# Editing a minibinder against an archaeal YgiT-type zinc finger protein

The target was a YgiT-type zinc finger protein from Archaea.

Target sequence: MEKCDECKTGTIQNKEVEYILLGKNLGQYPAMVCNSCGQTLYTADVLDQVEAKARKLGIWGLAAKTRIGTSGNALDVKLPKAITNFLKLEKGQEVLIEPVDEKRFQVAIIR

Starting binder sequence: DLDEEDFFFFLDRLERNRGRRREFEQFLNPGEARFVRQLIRYYRRFRRQGGSDERLFEDFQRMFRHFSRQYHLRYSPQQLFRLFLELYQ

Binding was never measured; all structures and outcomes described here are computational predictions.

1. The Gln70→Lys edit, in binder helix 4, probably made no real difference to predicted affinity. Neither the starting design nor the variant could be placed reliably on the target, so there were no contacts by which to judge the exchange of a neutral amide for a positive charge. The starting design remained the parent, meaning the best design so far and the basis for the next variant.

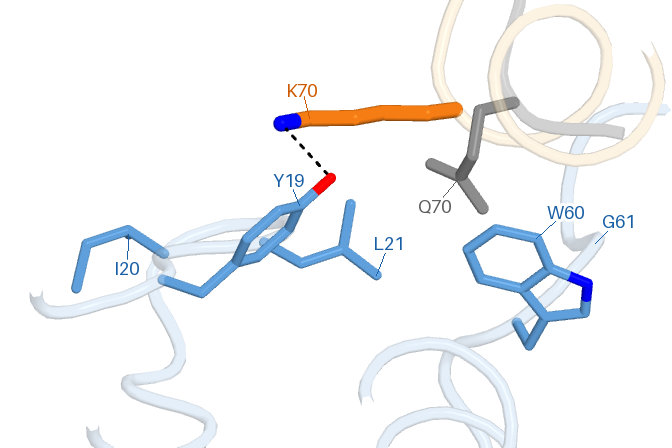
Gln70→Lys, with the old side chain in gray, the new one in orange, and target residues including Tyr19, Leu21 and Trp60 in blue. Only one of the repeated predictions is pictured each time, with dashes for its possible hydrogen bonds; only those that persist from model to model count as bonds in the text.

2. With His66→Phe, also in helix 4, the design far outperformed the parent in the predictions. The binder now adopted a defined position, with Phe66 against target Leu47, Val50, Glu51 and Trp60. This largely nonpolar patch probably suited a phenyl ring better than the smaller, polar imidazole of histidine, which is harder to bury without hydrogen-bond partners. The edit was carried forward.

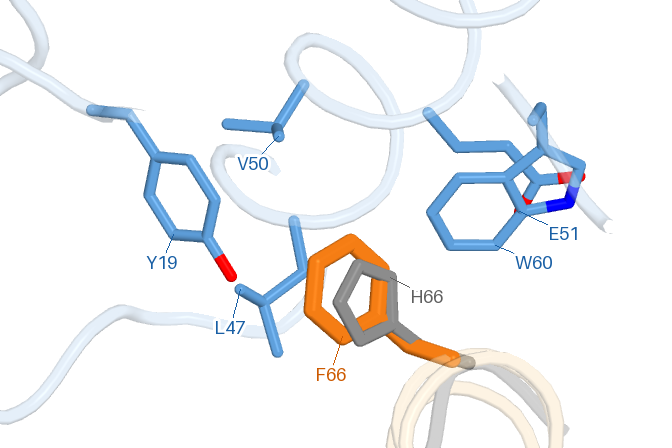
His66→Phe beside target Tyr19, Leu47, Val50, Glu51 and Trp60.

3. When Arg18→Leu in helix 2 was combined with Phe66→Met, modelled engagement with the target faded sharply. In the parent, Arg18 had hydrogen-bonded to the backbone of target Asp5, although it lay near the like charge of target Lys8, and Phe66 had covered the nonpolar patch. The variant had no dependable placement. Flexible methionine may have been a poor substitute for a flat ring, but the effects of the two edits could not be separated. Neither was kept.

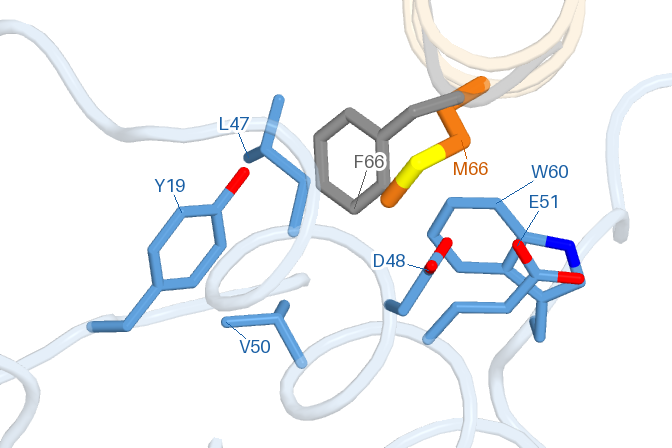
Phe66→Met among target residues including Leu47, Val50, Glu51 and Trp60.

4. Arg48→Phe in helix 3 and Met63→Pro in helix 4 were evaluated together, and the predicted effect on binding was strongly unfavorable. Arg48 had formed a salt bridge with target Glu2, while Met63 had rested on target Thr43 and Ala44. Afterward, no reliable complex emerged. Phenylalanine cannot pair with a carboxylate, and proline, lacking a backbone amide hydrogen, tends to disrupt helices. Either edit could have been responsible, and both were discarded.

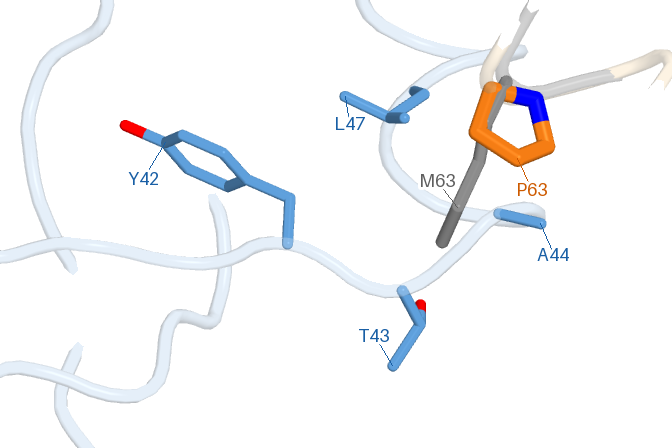
Met63→Pro with target Tyr42, Thr43, Ala44 and Leu47.

5. The variant carrying Phe46→Met and Gln49→Arg, both in helix 3, was predicted to be a stronger binder than the parent. Neither original residue had made a consistent target contact. Both replacements touched target Met32, and Arg49 formed a salt bridge with target Glu2. Elsewhere, binder Arg45 gained packing on target Ile12 and Leu41, and binder Arg48 paired with target Asp5. In exchange, binder Gln38 lost its hydrogen bond to the backbone of target Thr40, binder Arg41 lost one to target Gln39, and binder Met63 left target Ala44. The new packing and charge pairing apparently outweighed these losses. Both edits were carried forward, though neither could be credited alone.

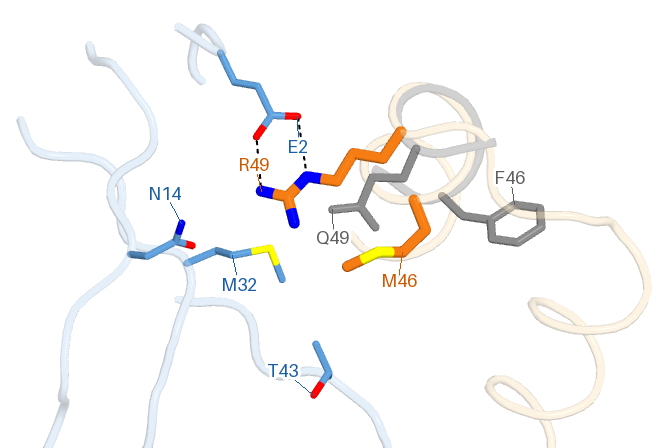
Gln49→Arg and Phe46→Met near target Glu2, Asn14, Met32 and Thr43, with the old binder superimposed on the new pose.

6. The binder with His72→Ala, a loop edit, roughly matched the parent in computed binding. His72 had only grazed target Lys65, and alanine made no lasting contact. So marginal an interaction probably contributed little, which would explain why the ring was dispensable. The parent was retained.

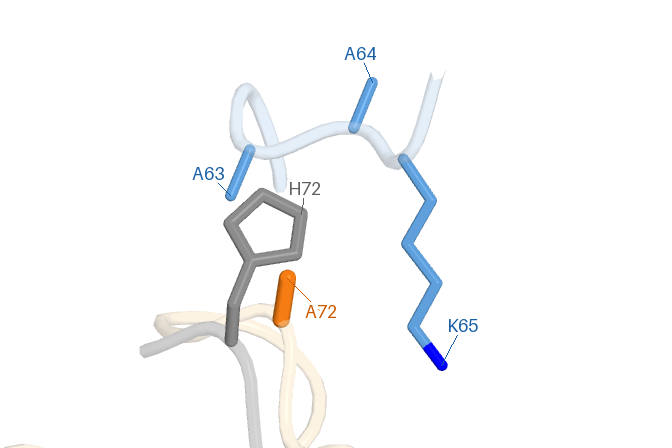
His72→Ala near target Ala63, Ala64 and Lys65.

7. Arg48→Lys, in helix 3, probably left predicted affinity much as it was. Lysine preserved the salt bridge that arginine had made with target Asp5. A positive charge on a long, flexible side chain seemed sufficient here, with no special need for the guanidinium group of arginine. Arg48 stayed in place.

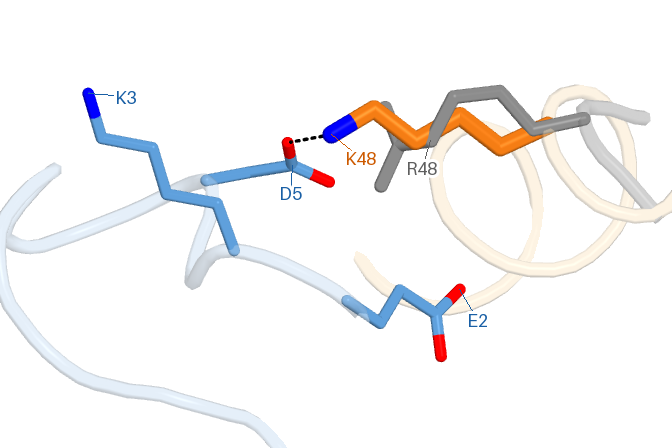
Arg48→Lys alongside target Glu2, Lys3 and Asp5.

8. With Arg62→Met in helix 4, the design fell far below the parent in the predictions. Arg62 had lain against target Ala44 and Asp45 and formed salt bridges with target Asp45 and Asp48. The variant could no longer be positioned with confidence. Methionine offers much of the length of arginine without its charge, suggesting that packing alone was insufficient opposite this acidic helix. The edit was rejected.

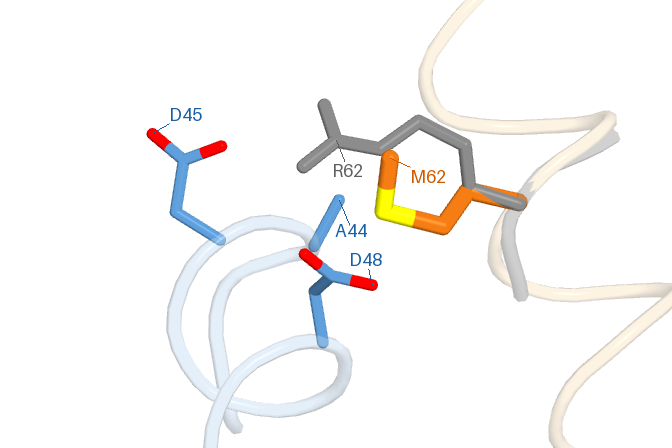
Arg62→Met opposite target Ala44, Asp45 and Asp48.

9. The Arg55→Tyr variant's modelled engagement with the target likely remained steady. Position 55 of the binder lay in helix 4, but neither arginine nor tyrosine held a contact with the target from there. Unlike the charge at position 62, this one had no steady partner across the interface, which may explain why its removal was tolerated. The parent was unchanged.

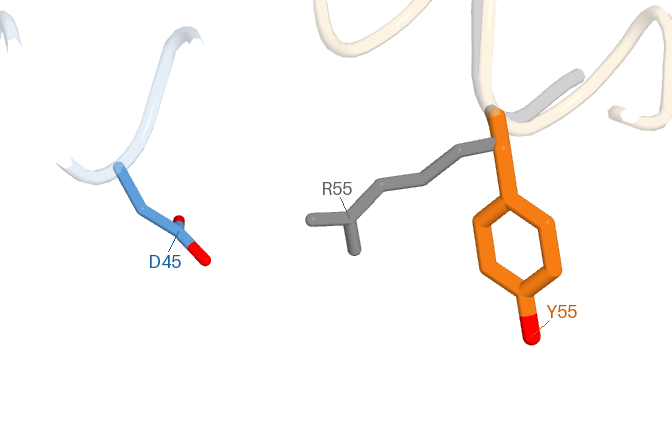
Binder Arg55→Tyr shown with target Asp45.

10. For Arg69→Gly, in helix 4, the predicted effect on binding was favorable. Arg69 had leaned on target Trp60, but had also brought its positive charge close to the target's own Arg55. Glycine only brushed target Trp60 and Gly61. Relief of repulsion, and perhaps of crowding, plausibly outweighed both the reduced packing and the usual cost of placing glycine in a helix. This variant became the parent.

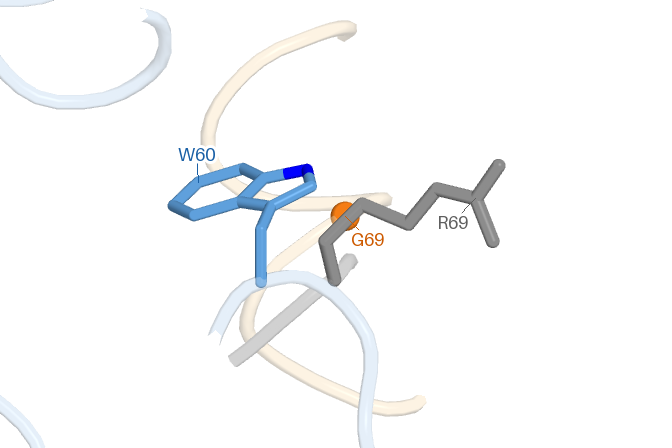
Arg69→Gly next to target Trp60.

11. The variant combining Arg21→Lys in helix 2 with Arg62→Phe was predicted to be a much weaker binder than the parent. It had no well-defined position on the target. Arg21 had made no regular contact, and lysine conserved its charge, whereas phenylalanine could not replace the salt bridges from Arg62 to target Asp45 and Asp48. Given the result with Arg62→Met alone, position 62 was the likelier cause, although this pair did not isolate it. Both edits were dropped.

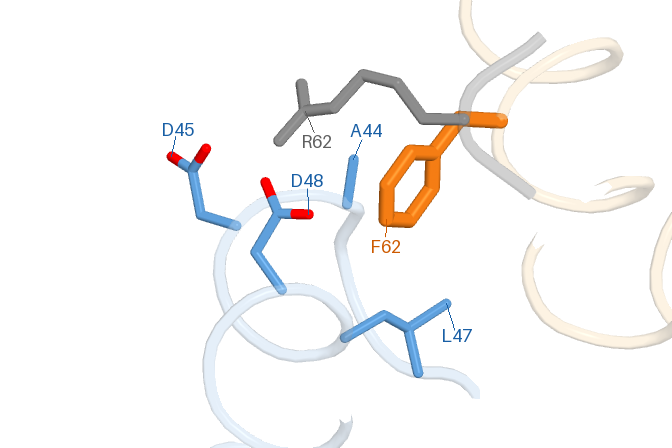
Arg62→Phe with target Ala44, Asp45, Leu47 and Asp48.

12. The binder with Gln70→Lys, now made on the current parent, was predicted to outbind it. Gln70 had hydrogen-bonded to target Tyr19 and touched target Leu21. Lysine kept both interactions and added packing against target Trp60, probably because its longer run of methylene groups could lie along the indole ring. The same edit had been neutral in the starting design, suggesting that it helped only once other residues held helix 4 against the target. Lys70 was carried forward.

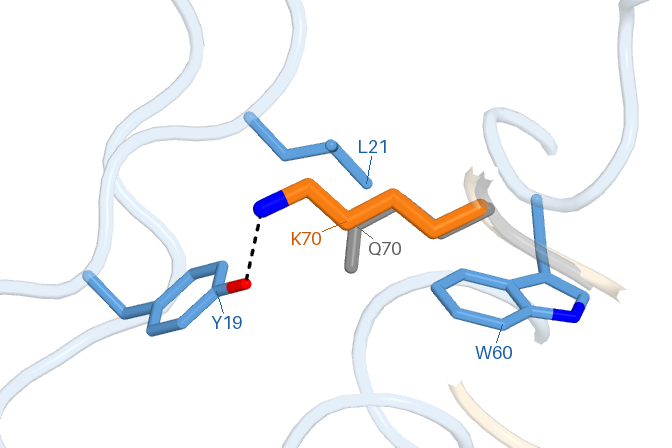
Gln70→Lys beside target Tyr19, Leu21 and Trp60.

13. Arg45→Leu, in helix 3, probably brought no real change in computed affinity. Arg45 had formed salt bridges with target Glu2 and Asp5 while contacting target Ile12 and Leu41. Leucine instead nestled against target Glu2, Met32 and Leu41. In addition, binder Arg48 gained a hydrogen bond to the backbone of target Lys3, and binder Arg49 gained packing on target Glu2. These contacts may have offset the lost charge pairs at a site with both acidic and nonpolar character. The parent kept Arg45.

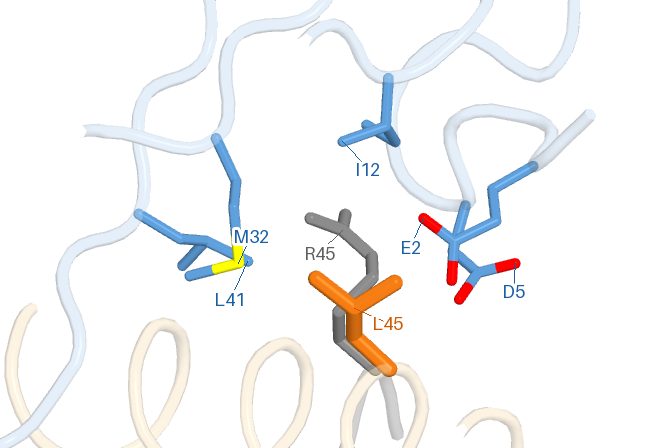
Arg45→Leu among target Glu2, Asp5, Ile12, Met32 and Leu41.

14. With Arg62→Tyr, the design underperformed the parent by a wide margin in the predictions. No trustworthy binding arrangement remained. The hydroxyl of tyrosine can donate a hydrogen bond, but a rigid, neutral side chain apparently could not stand in for an arginine spanning target Asp45 and Asp48. The edit was not adopted.

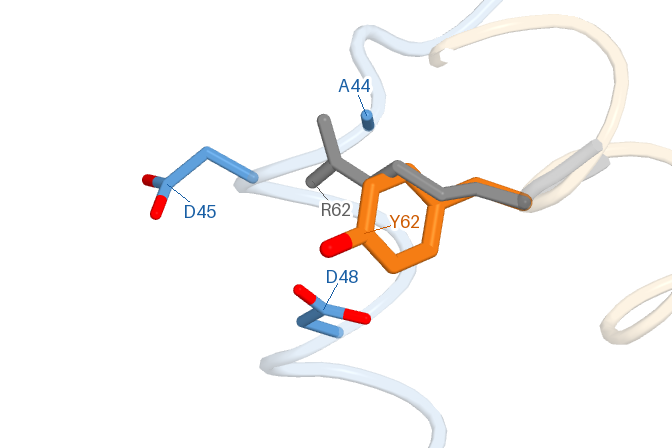
Arg62→Tyr opposite target Ala44, Asp45 and Asp48.

15. When Arg45→Gly was paired with Arg62→Leu, modelled engagement with the target fell steeply. The edits removed side chains that had paired with target Glu2 and Asp5 from helix 3 and with target Asp45 and Asp48 from helix 4, and the binder's placement became uncertain. Earlier variants suggested that losing Arg62 could suffice, but glycine may also have sacrificed packing or loosened helix 3. Neither edit was retained.

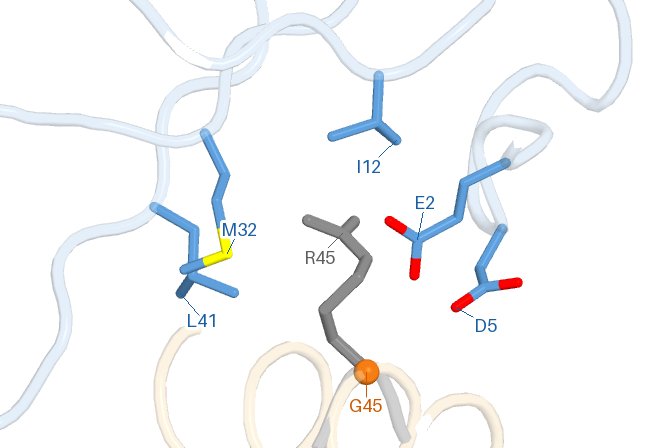
Arg45→Gly near target Glu2, Asp5, Ile12, Met32 and Leu41, with the variant superimposed on the parent's pose.

16. The variant with Gly19→Glu in helix 2 and Arg74→Ala in a loop was predicted to be about as effective a binder as the parent. Neither position contacted the target consistently, before or after editing. The binder became less positive overall, so the result suggested that the location of a charge mattered more than the total. The parent was kept.

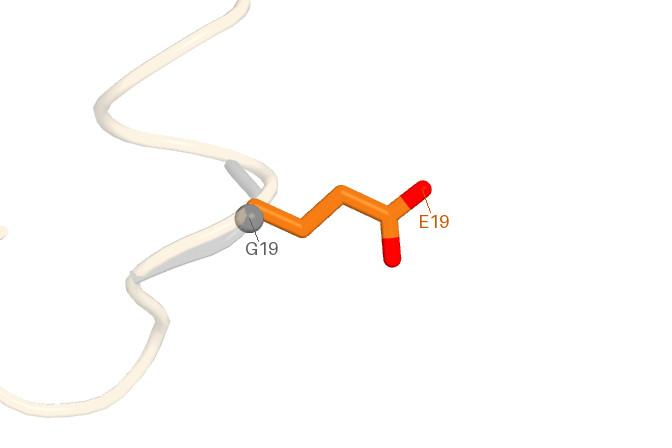
Gly19→Glu, with no target residue near enough to be shown.

The best design overall was variant 12, which carried Phe46→Met, Gln49→Arg, His66→Phe, Arg69→Gly and Gln70→Lys. It was predicted to bind far better than the starting design, through a confidently modelled interface.

Final binder sequence: DLDEEDFFFFLDRLERNRGRRREFEQFLNPGEARFVRQLIRYYRRMRRRGGSDERLFEDFQRMFRFFSGKYHLRYSPQQLFRLFLELYQ

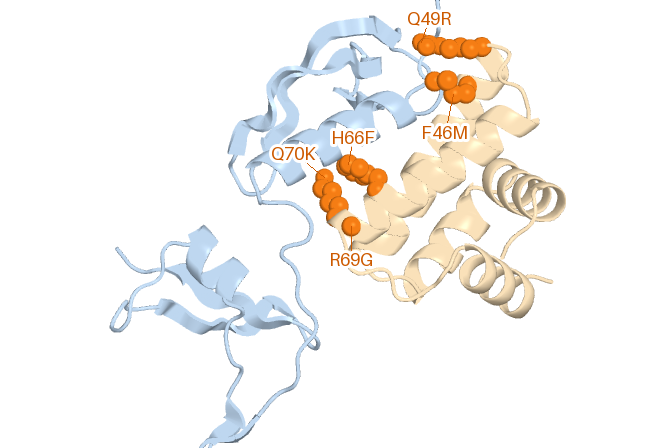
The final complex, with the target in pale blue, the binder in pale orange, and side chains that differ from the start as orange spheres.

For this target, the predictions favored an aromatic anchor supported by well-placed positive charges. On binder helix 4, this meant Phe66 against target Leu47, Val50 and Trp60, and Arg62 across target Asp45 and Asp48. Lysine was preferred to glutamine at binder position 70, beside target Tyr19, Leu21 and Trp60, once the interface had formed. Binder Arg65 also paired with target Asp48 and Glu51, but was never varied.

On helix 3, the predictions favored Met46 and Arg49 together against target Met32, within a row of basic side chains, at binder positions 44, 45, 48 and 49, facing target Glu2, Asp5 and Glu6. This region allowed some latitude, accepting lysine at 48 or leucine at 45.

The predictions argued against an uncharged residue at binder position 62, and against arginine at 69, near target Arg55. Methionine at 66 and proline at 63 were also suspect, although each was tested only alongside another edit. Edits confined to positions with little or no target contact made little difference.